# Side-chain changes in a minibinder against an actinomycete acyltransferase

A tryptophan, set in a helix between nonpolar side chains and a group of charged ones, marks the binding site modelled on 1-acylglycerol-3-phosphate O-acyltransferase from Actinomycetes. This section ranks variants of a 65-residue helical minibinder against that site, comparing each candidate with the current lead, the best design so far. All structures and binding outcomes are computed predictions, not measurements.

Target sequence: MFYKTAHRLVAPIIKAWWRPKVTGLENVPETGPVIIAANHHANVDSFLVPVVFNRKVRYIIKADFWHKTGLTARIKQRFFEAVGSIPVERGTLKSAHGSLEKARQVLEEGGVFAIYPEGTRSKTGKLGRGRTGIAWLEEKTSAPVIPVGLVGTEKLFVPGKTLPRPRRAKLEVRIGTPIDFSDIDRSLPENRRRRAITDRVMEEIQKLSGQERETPQPKTEH

Starting binder: QEFGFTIKELEKLFALMLDINAAVLYESYENGELSEEELKEEVDDYLEDNEELAEELAKIKKEEQ

Co-folded model of the target and the binder:
């Protein structure tokens, strides 16, 4: 109840302020589990995605964020509560495994879970190497994976300012169709199988975001 | 290959971080799908791209001096 009401009040205001062009929202199933896989440019990405989607989008966030004090921490806490993010206690190996199980549980309950396969923001504007957390989620849940291309969010931040603000950057959220993994050989060894799934996800994200790929550096051998 | 961290340091890091990608690597190690050396290689590669994770590991290393 509270999430739906807060989203209905906040999302129109944020959409009016940022004016994102959203395409492909109809590609998101109306019910059932969904994994959202997006590129990552800026911290604002974690606010933009929940705002534009019609379904509650869940992220895993640190529980110690909930225990911080101060006005800024309370504002951030209220935002993540409004978008339905899940706090996870940290500080033990059980909590690290617990983050995987909570992500799986969101999807097993028919929810929407979002992840950035790059694991961090792009520093170059190019699409970095995907990490295999996305493949683990797909394998454990068989949930549809919806690729999302975020465009222009890196341009909302003006150097030296504390708040993101619109400039002449054109923001887009491009939502693709569910990714087809049917040609991936599930009998491959785990590392090769998960790499193949992850690379497919990154290909579909790239088609949407329009980014060039970061050139992988071969590991230097000593 | 010499890496700048130990498995015990990684265990502390993973206990503190809520990073699904890192947690999946550790699970693969626990299940025997990655050797210790393979885990360290994957983590080292990920640390190059992930400053937050690298900073937390550096704090863990200082605390153990």
């Amino acid at each position: 109840m509270f999430y739906k009401t807060a989203h209905r009040l906040v999302a129109p205001i944020i959409k009016a302020w940022w004016r994102p062009k959203v395409t492909g929202l109809e590609n998101v199933p109306e019910t059932g589990p969904v994994i959202i896989a997006a590129n990552h440019h800026a911290n604002v990405d974690s606010f933009l995605v929940p705002v534009v989607f019609n379904r509650k989008v869940r992220y895993i966030i640190k529980a110690d964020f909930w225990h911080k004090t101060g006005l800024t921490a309370r504002i951030k806490q209220r935002f993540f509560e409004a978008v339905g993010s899940i706090p996870v206690e940290r500080g033990t190996l059980k909590s690290a495994h617990g983050s995987l199980e909570k992500a799986r549980q969101v999807l097993e309950e028919g929810g929407v879970f979002a992840i950035y396969p790059e694991g961090t923001r792009s520093k170059t504007g190019k699409l970095g190497r995907g990490r295999t957390g996305i493949a683990w989620l797909e394998e454990k849940t068989s949930a549809p994976v919806i690729p999302v291309g975020l465009v222009g969010t890196e341009k909302l931040f003006v150097p030296g300012k504390t708040l993101p603000r619109p400039r002449r950057a054109k923001l887009e959220v491009r939502i693709g169709t569910p990714i087809d993994f049917s040609d991936i050989d599930r009998s491959l060894p785990e590392n090769r199988r998960r790499r193949a799934i992850t690379d497919r996800v990154m290909e579909e994200i790239q088609k949407l975001s329009g980014q060039e790929r970061e050139t992988p550096q071969p590991k230097t051998e000593h | 290959q010499e890496f700048g961290f130990t498995i015990k340091e990684l265990e502390k890091l993973f206990a503190l971080m809520l990073d699904i990608n890192a947690a999946v690597l550790y699970e693969s190690y626990e299940n025997g799908e990655l050797s210790e050396e393979e885990l360290k290689e994957e983590v080292d590669d990920y640390l190059e791209d992930n400053e937050e994770l690298a900073e937390e590991l550096a704090k863990i290393k200082k605390e153990e001096q």

In the starting model, the binder's second helix lays Ile20, Ala23 and Val24 against target Leu100, with Val24 and Glu27 meeting the tryptophan, Trp136. Acidic residues on its third helix pair with target Arg129, Arg131 and Lys219.

## Ala15 to Tyr and Tyr26 to Asp

Changing Ala15 to Tyr and Tyr26 to Asp likely disfavors complex formation strongly. In the first helix, Ala15 rests on target Thr92 and forms backbone hydrogen bonds with Gly91 and Thr92, while Tyr26, in the second, lies against target Leu93. The candidate cannot be placed reliably on the target. A bulky ring may crowd the close backbone approach, and aspartate would be a poor partner for leucine, but the effects cannot be separated. The starting design remains the current lead.

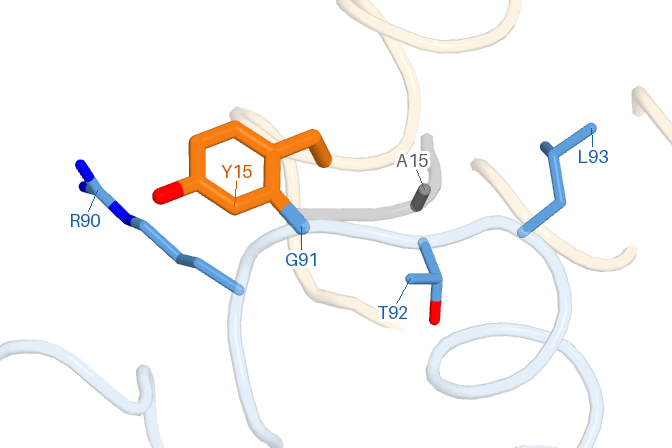
Ala15 to Tyr, with the old side chain in gray, the new one in orange, and target Arg90, Gly91, Thr92 and Leu93 in blue. Throughout, dashed lines are the polar contacts of just the one model drawn; the text goes by what most predictions agree on, which may be fewer bonds.

## Asn21 to Asp and Ser28 to Asp

The variant with Asn21 to Asp and Ser28 to Asp shows far poorer predicted binding and is set aside. On the second helix, Asn21 touches target Arg131 and hydrogen-bonds to the Gly133 backbone, and Ser28 hydrogen-bonds to target Glu190 and Arg194. No dependable model of the new complex emerges. Aspartate cannot donate hydrogen bonds as an amide or hydroxyl can, and at position 28 it may also repel Glu190.

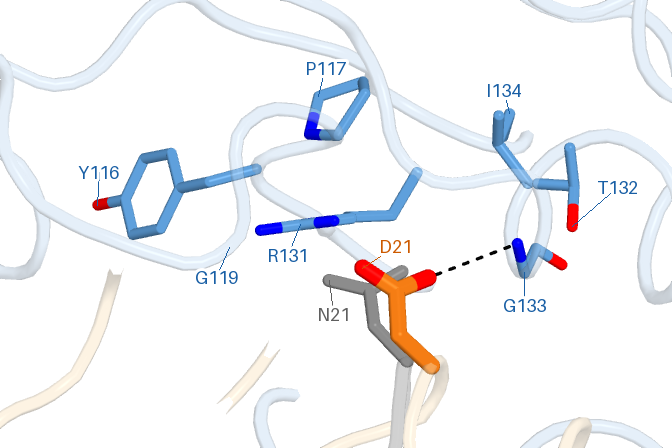
Asn21 to Asp beside target Pro117, Gly119, Arg131 and Gly133.

## Val24 to Ile and Asp49 to Glu

With Val24 to Ile and Asp49 to Glu in place, the binder is predicted to bind far worse, and the current lead stands. Val24 sits against target Leu100 and Trp136, and Asp49, in the third helix, forms a salt bridge with target Arg131. Each change keeps the chemistry and adds only a carbon, yet the binding mode becomes uncertain. This suggests that at least one position has little room for extra length.

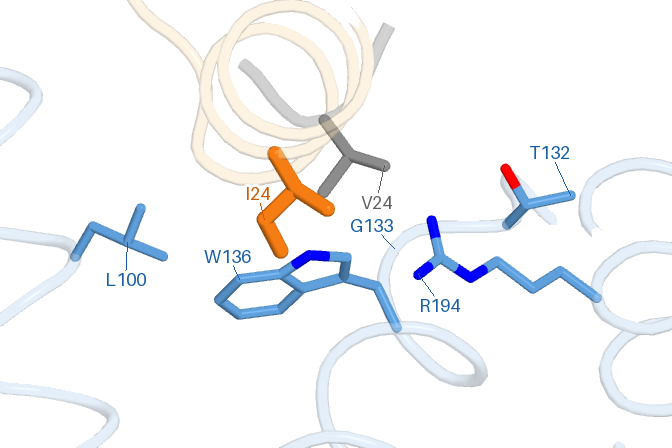
Val24 to Ile among target Leu100, Gly133 and Trp136.

## Leu16 to Arg and Leu18 to Met

One would expect the variant with Leu16 to Arg and Leu18 to Met to bind more tightly than the current lead. In the loop after the first helix, Leu18 touches target Lys62, Val88 and Arg90, whereas Met18 reaches Ile60, Leu93 and Ser99. Binder Ile20 also gains contact with Ser99. Arg16 finds no steady partner, giving up the backbone hydrogen bond from Leu16 to target Arg90, and binder Ala15 loses its bond to Gly91 and its packing against Thr92. Flexible methionine may fit well enough to outweigh these losses, although its effect is not isolated. Both changes are carried forward.

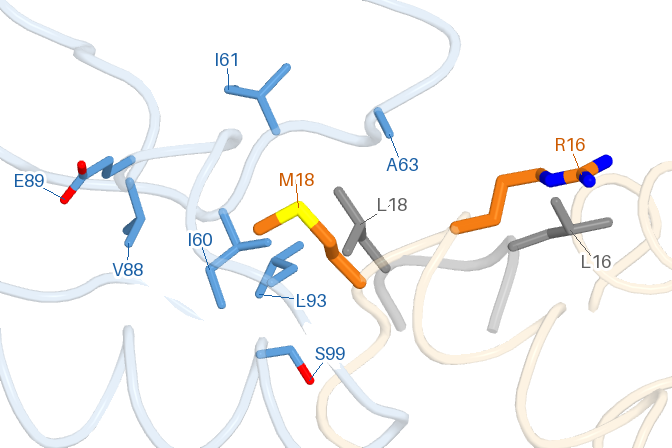
Leu18 to Met and Leu16 to Arg, with target Ile60, Val88, Leu93 and Ser99.

## Ile20 to His

Carrying Ile20 to His, the binder is expected to attach less firmly. Ile20, on the second helix, fills a largely nonpolar pocket of target Ile60, Ser99, Leu100, Phe113, Ile115 and Gly133. Histidine retains only Ile60 and Ile115, presumably because a flat, polar ring suits the pocket poorly. The first helix and adjoining loop gain some contacts, but binder Glu27 loses its packing against Trp136 and binder Glu30 its hydrogen bond to target His97. Isoleucine stays.

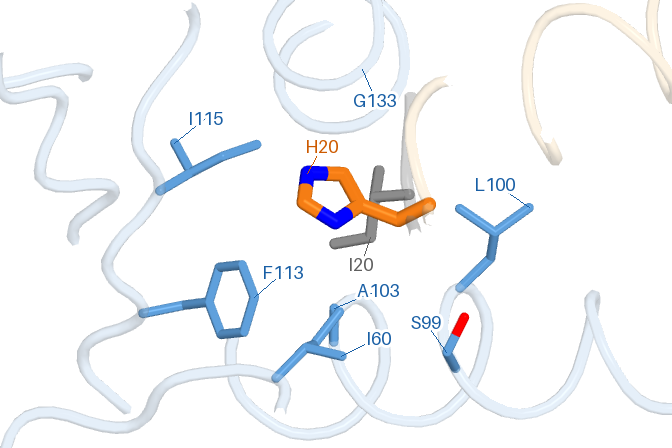
Ile20 to His among target Ile60, Leu100, Phe113 and Ile115.

## Asn21 to Gln and Glu27 to Leu

Changing Asn21 to Gln and Glu27 to Leu likely disfavors complex formation by a wide margin, and neither is kept. In the current lead, Asn21 bonds to the backbone of target Gly133, while Glu27 lies against target His97 and Trp136 and hydrogen-bonds to the latter. The candidate has no trustworthy placement. Glutamine may overshoot the backbone partner, and a leucine side chain cannot accept a hydrogen bond, so either change could be responsible.

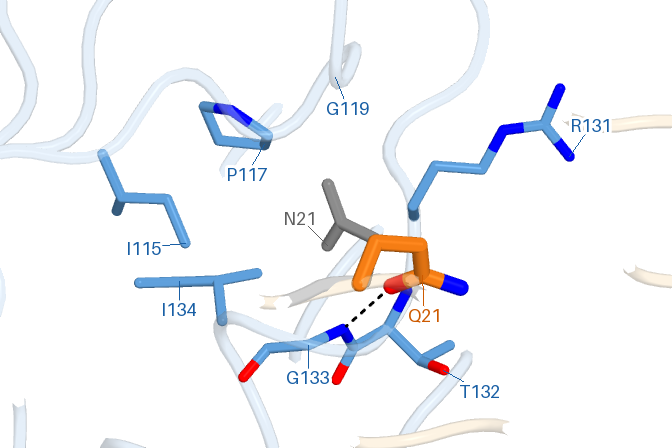
Asn21 to Gln near target Ile115, Pro117, Arg131 and Gly133.

## Tyr46 to Asn

The Tyr46 to Asn variant shows much poorer modelled binding. From the third helix, Tyr46 lies against target Gly119 and Arg131, and with this single change the complex can no longer be modelled with confidence. A broad aromatic ring can cover both exposed glycine backbone and an arginine side chain, which a short amide probably cannot. The current lead keeps its tyrosine.

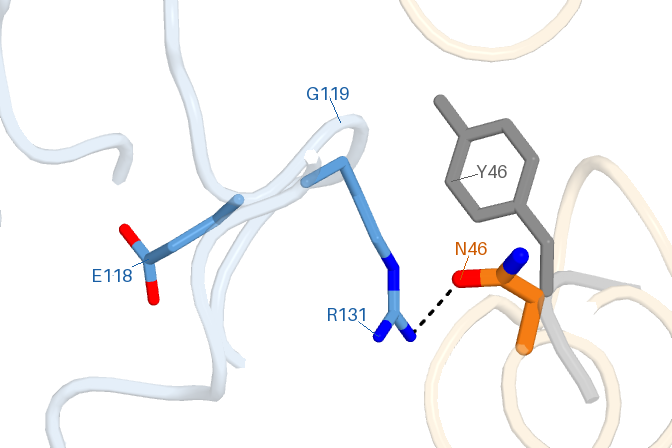
Tyr46 to Asn beside target Glu118, Gly119 and Arg131.

## Met18 to His and Glu27 to Tyr

With Met18 to His and Glu27 to Tyr in place, the binder is predicted to bind worse. His18 leaves target Ile60, Leu93 and Ser99 for Val88, Glu89 and Arg90, bonding to the Glu89 backbone. Tyr27 touches target Leu100 and Trp136 but lacks the glutamate's hydrogen bond to the tryptophan. Binder Ser28 also loses its bond to Glu190, although binder Glu33 gains a salt bridge with Arg194. The new interactions apparently do not repay the old, and both changes are dropped.

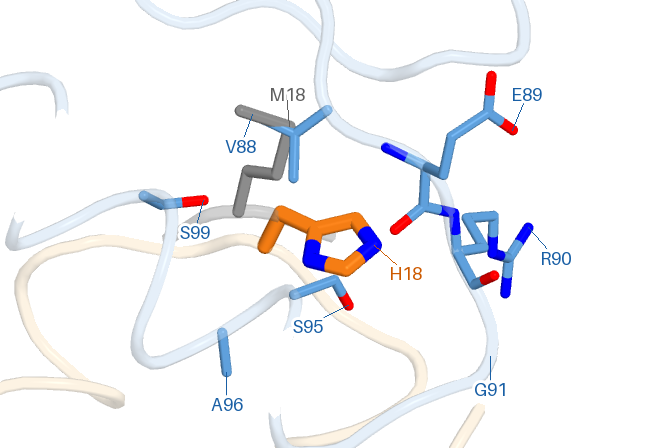
Met18 to His with target Val88, Glu89, Arg90 and Ser99.

## Glu51 to Ile

One would expect the Glu51 to Ile variant to bind about as tightly as the current lead. Glu51, in the fourth helix, rests against target Lys123, whereas isoleucine makes no lasting contact. Binder Ile20 also loses touch with target Ser99 and Gly133. The Lys123 contact therefore seems to contribute little, and the change is not adopted.

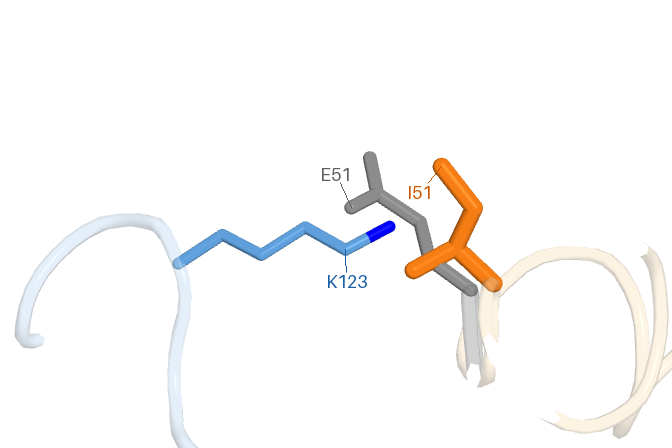
Glu51 to Ile beside target Lys123.

## Met17 to Ser and Glu33 to Ser

Carrying Met17 to Ser and Glu33 to Ser, the binder is predicted to attach more firmly. Position 17, in the first helix, only grazes target Lys62 with either side chain. Glu33, in the loop after the second helix, holds a negative charge close to target Glu190. Ser33 instead hydrogen-bonds to Glu190 and, through its backbone, to Asn191, and binder Asn31 gains a bond to Glu190 too. Relief of repulsion is a reasonable explanation, though Ser17 may contribute. This candidate becomes the current lead.

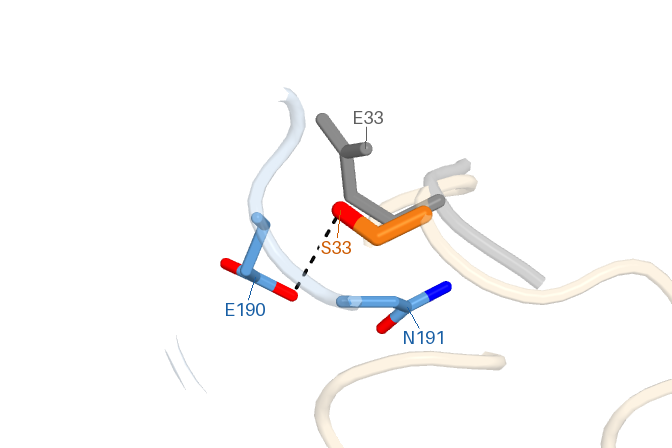
Glu33 to Ser beside target Glu190 and Asn191.

## Ser33 to Asn and Asp49 to Thr

Changing Ser33 to Asn and Asp49 to Thr likely leaves complex formation about the same. Asn33 still hydrogen-bonds to target Glu190, although the bond to Asn191 and that from binder Asn31 disappear. Thr49 replaces the salt bridge to target Arg131 with a hydrogen bond. Unless opposing effects cancel, a compact, neutral, polar residue appears adequate at each position. The current lead is unchanged.

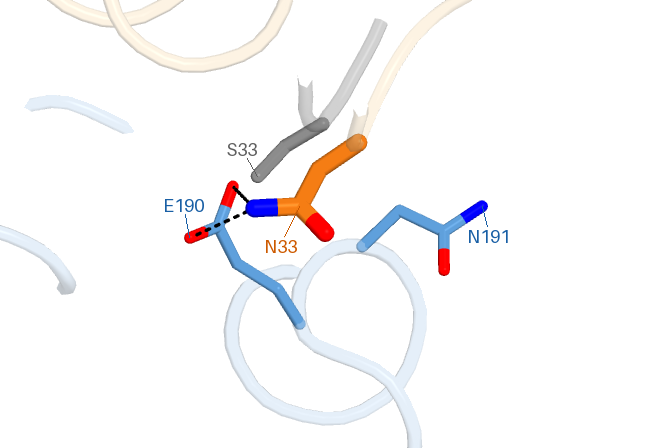
Ser33 to Asn beside target Glu190 and Asn191.

## Phe14 to Val

The Phe14 to Val variant shows better predicted binding. In the first helix, Phe14 only brushes target Ala96, whereas the smaller valine settles against it. Elsewhere, binder Glu52 gains a salt bridge with target Arg121, and binder Met18 loses a contact with Glu89. Removing the ring may let the helix seat more comfortably, although the local contacts do not explain the distant salt bridge. Val14 joins the current lead.

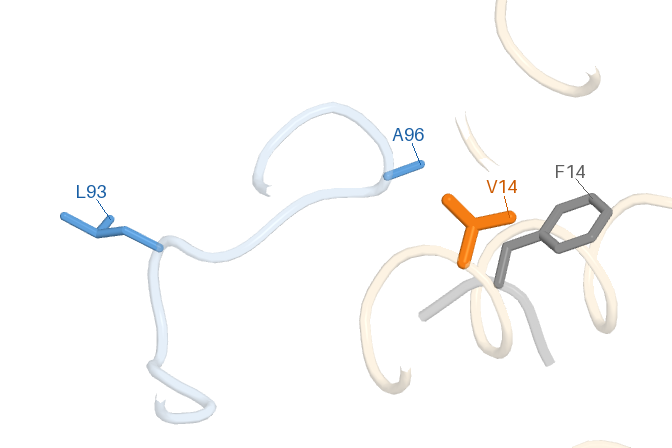
Phe14 to Val near target Leu93 and Ala96.

## Ala23 to Leu and Leu34 to Met

With Ala23 to Leu and Leu34 to Met in place, the binder is expected to bind worse. Ala23 touches target Leu100, and leucine extends this contact to Ala96 and His97. However, binder Val14 shifts from Ala96 to Leu93, binder Ala15 moves from Ser95 to Thr92, and binder Ile20 loses Ile60. Loop position 34 remains only marginally in contact with target Asn191. Added bulk at position 23 may displace its neighbours from better positions, and neither change is retained.

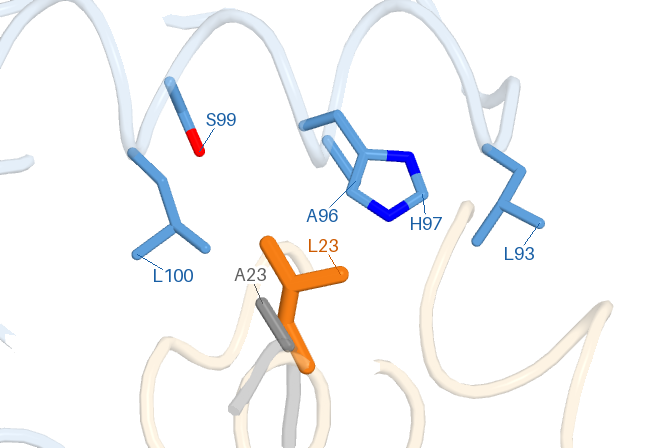
Ala23 to Leu among target Ala96, His97 and Leu100.

## Asn21 to Gly and Tyr46 to Gly

One would expect the variant with Asn21 to Gly and Tyr46 to Gly to bind far more weakly than the current lead, which stays in place. The deleted side chains both lie against target Arg131, with Asn21 also bonding to Gly133 and Tyr46 covering Gly119. No credible bound arrangement is found. Loss of these contacts is a probable cause, and glycine may also destabilize both helices.

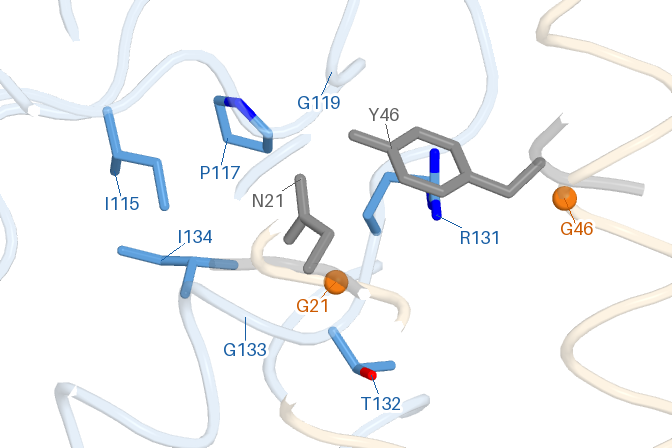
Asn21 to Gly and Tyr46 to Gly, with target Gly119, Arg131 and Gly133.

## Val24 to Leu and Leu34 to Asn

Carrying Val24 to Leu and Leu34 to Asn, the binder is predicted to attach much less firmly. Val24 fits against target Leu100, Gly133 and Trp136, whereas Leu24 meets Thr132 and Trp136. Binder Ile20 loses Leu100, and binder Glu27 moves onto it, giving up its packing against Trp136 and its salt bridge with Arg194. Position 34 still only skims target Asn191. Together with the Ile24 candidate, this suggests a space sized for valine, though both include a second change. The candidate is set aside.

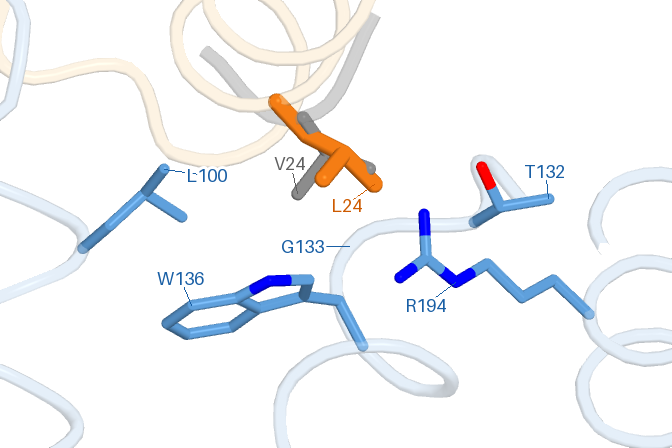
Val24 to Leu among target Leu100, Thr132, Gly133 and Trp136.

## The resulting design

The best design carries Phe14 to Val, Leu16 to Arg, Met17 to Ser, Leu18 to Met and Glu33 to Ser. It is predicted to bind far better than the start, with a confidently modelled interface.

Final binder: QEFGFTIKELEKLVARSMDINAAVLYESYENGSLSEEELKEEVDDYLEDNEELAEELAKIKKEEQ

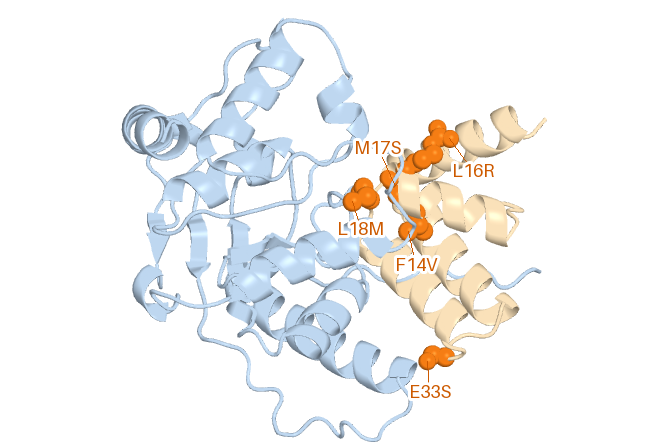
The final complex, with the target in pale blue, the binder in pale orange and the side chains that differ from the start as orange spheres.

The predictions favor a closely fitted nonpolar core on the binder's second helix: Ile20 in the pocket by target Phe113 and Ile115, a small Ala23 against Leu100, and Val24 beside Trp136. Around target Arg131, they favor the short amide of binder Asn21 and the aromatic ring of Tyr46. Binder Glu27 supplies a hydrogen-bond acceptor for Trp136, while neutral donors at positions 28 and 33 suit target Glu190. A compact Val14 is preferred, as is Met18 in combination with Arg16, and charge appears dispensable at positions 49 and 51. With the caution that many changes come in pairs, the models argue against a polar ring at position 20, added bulk at 15, 23 or 24, loss of the ring at 46, and acidic side chains at 28 or 33, facing Glu190.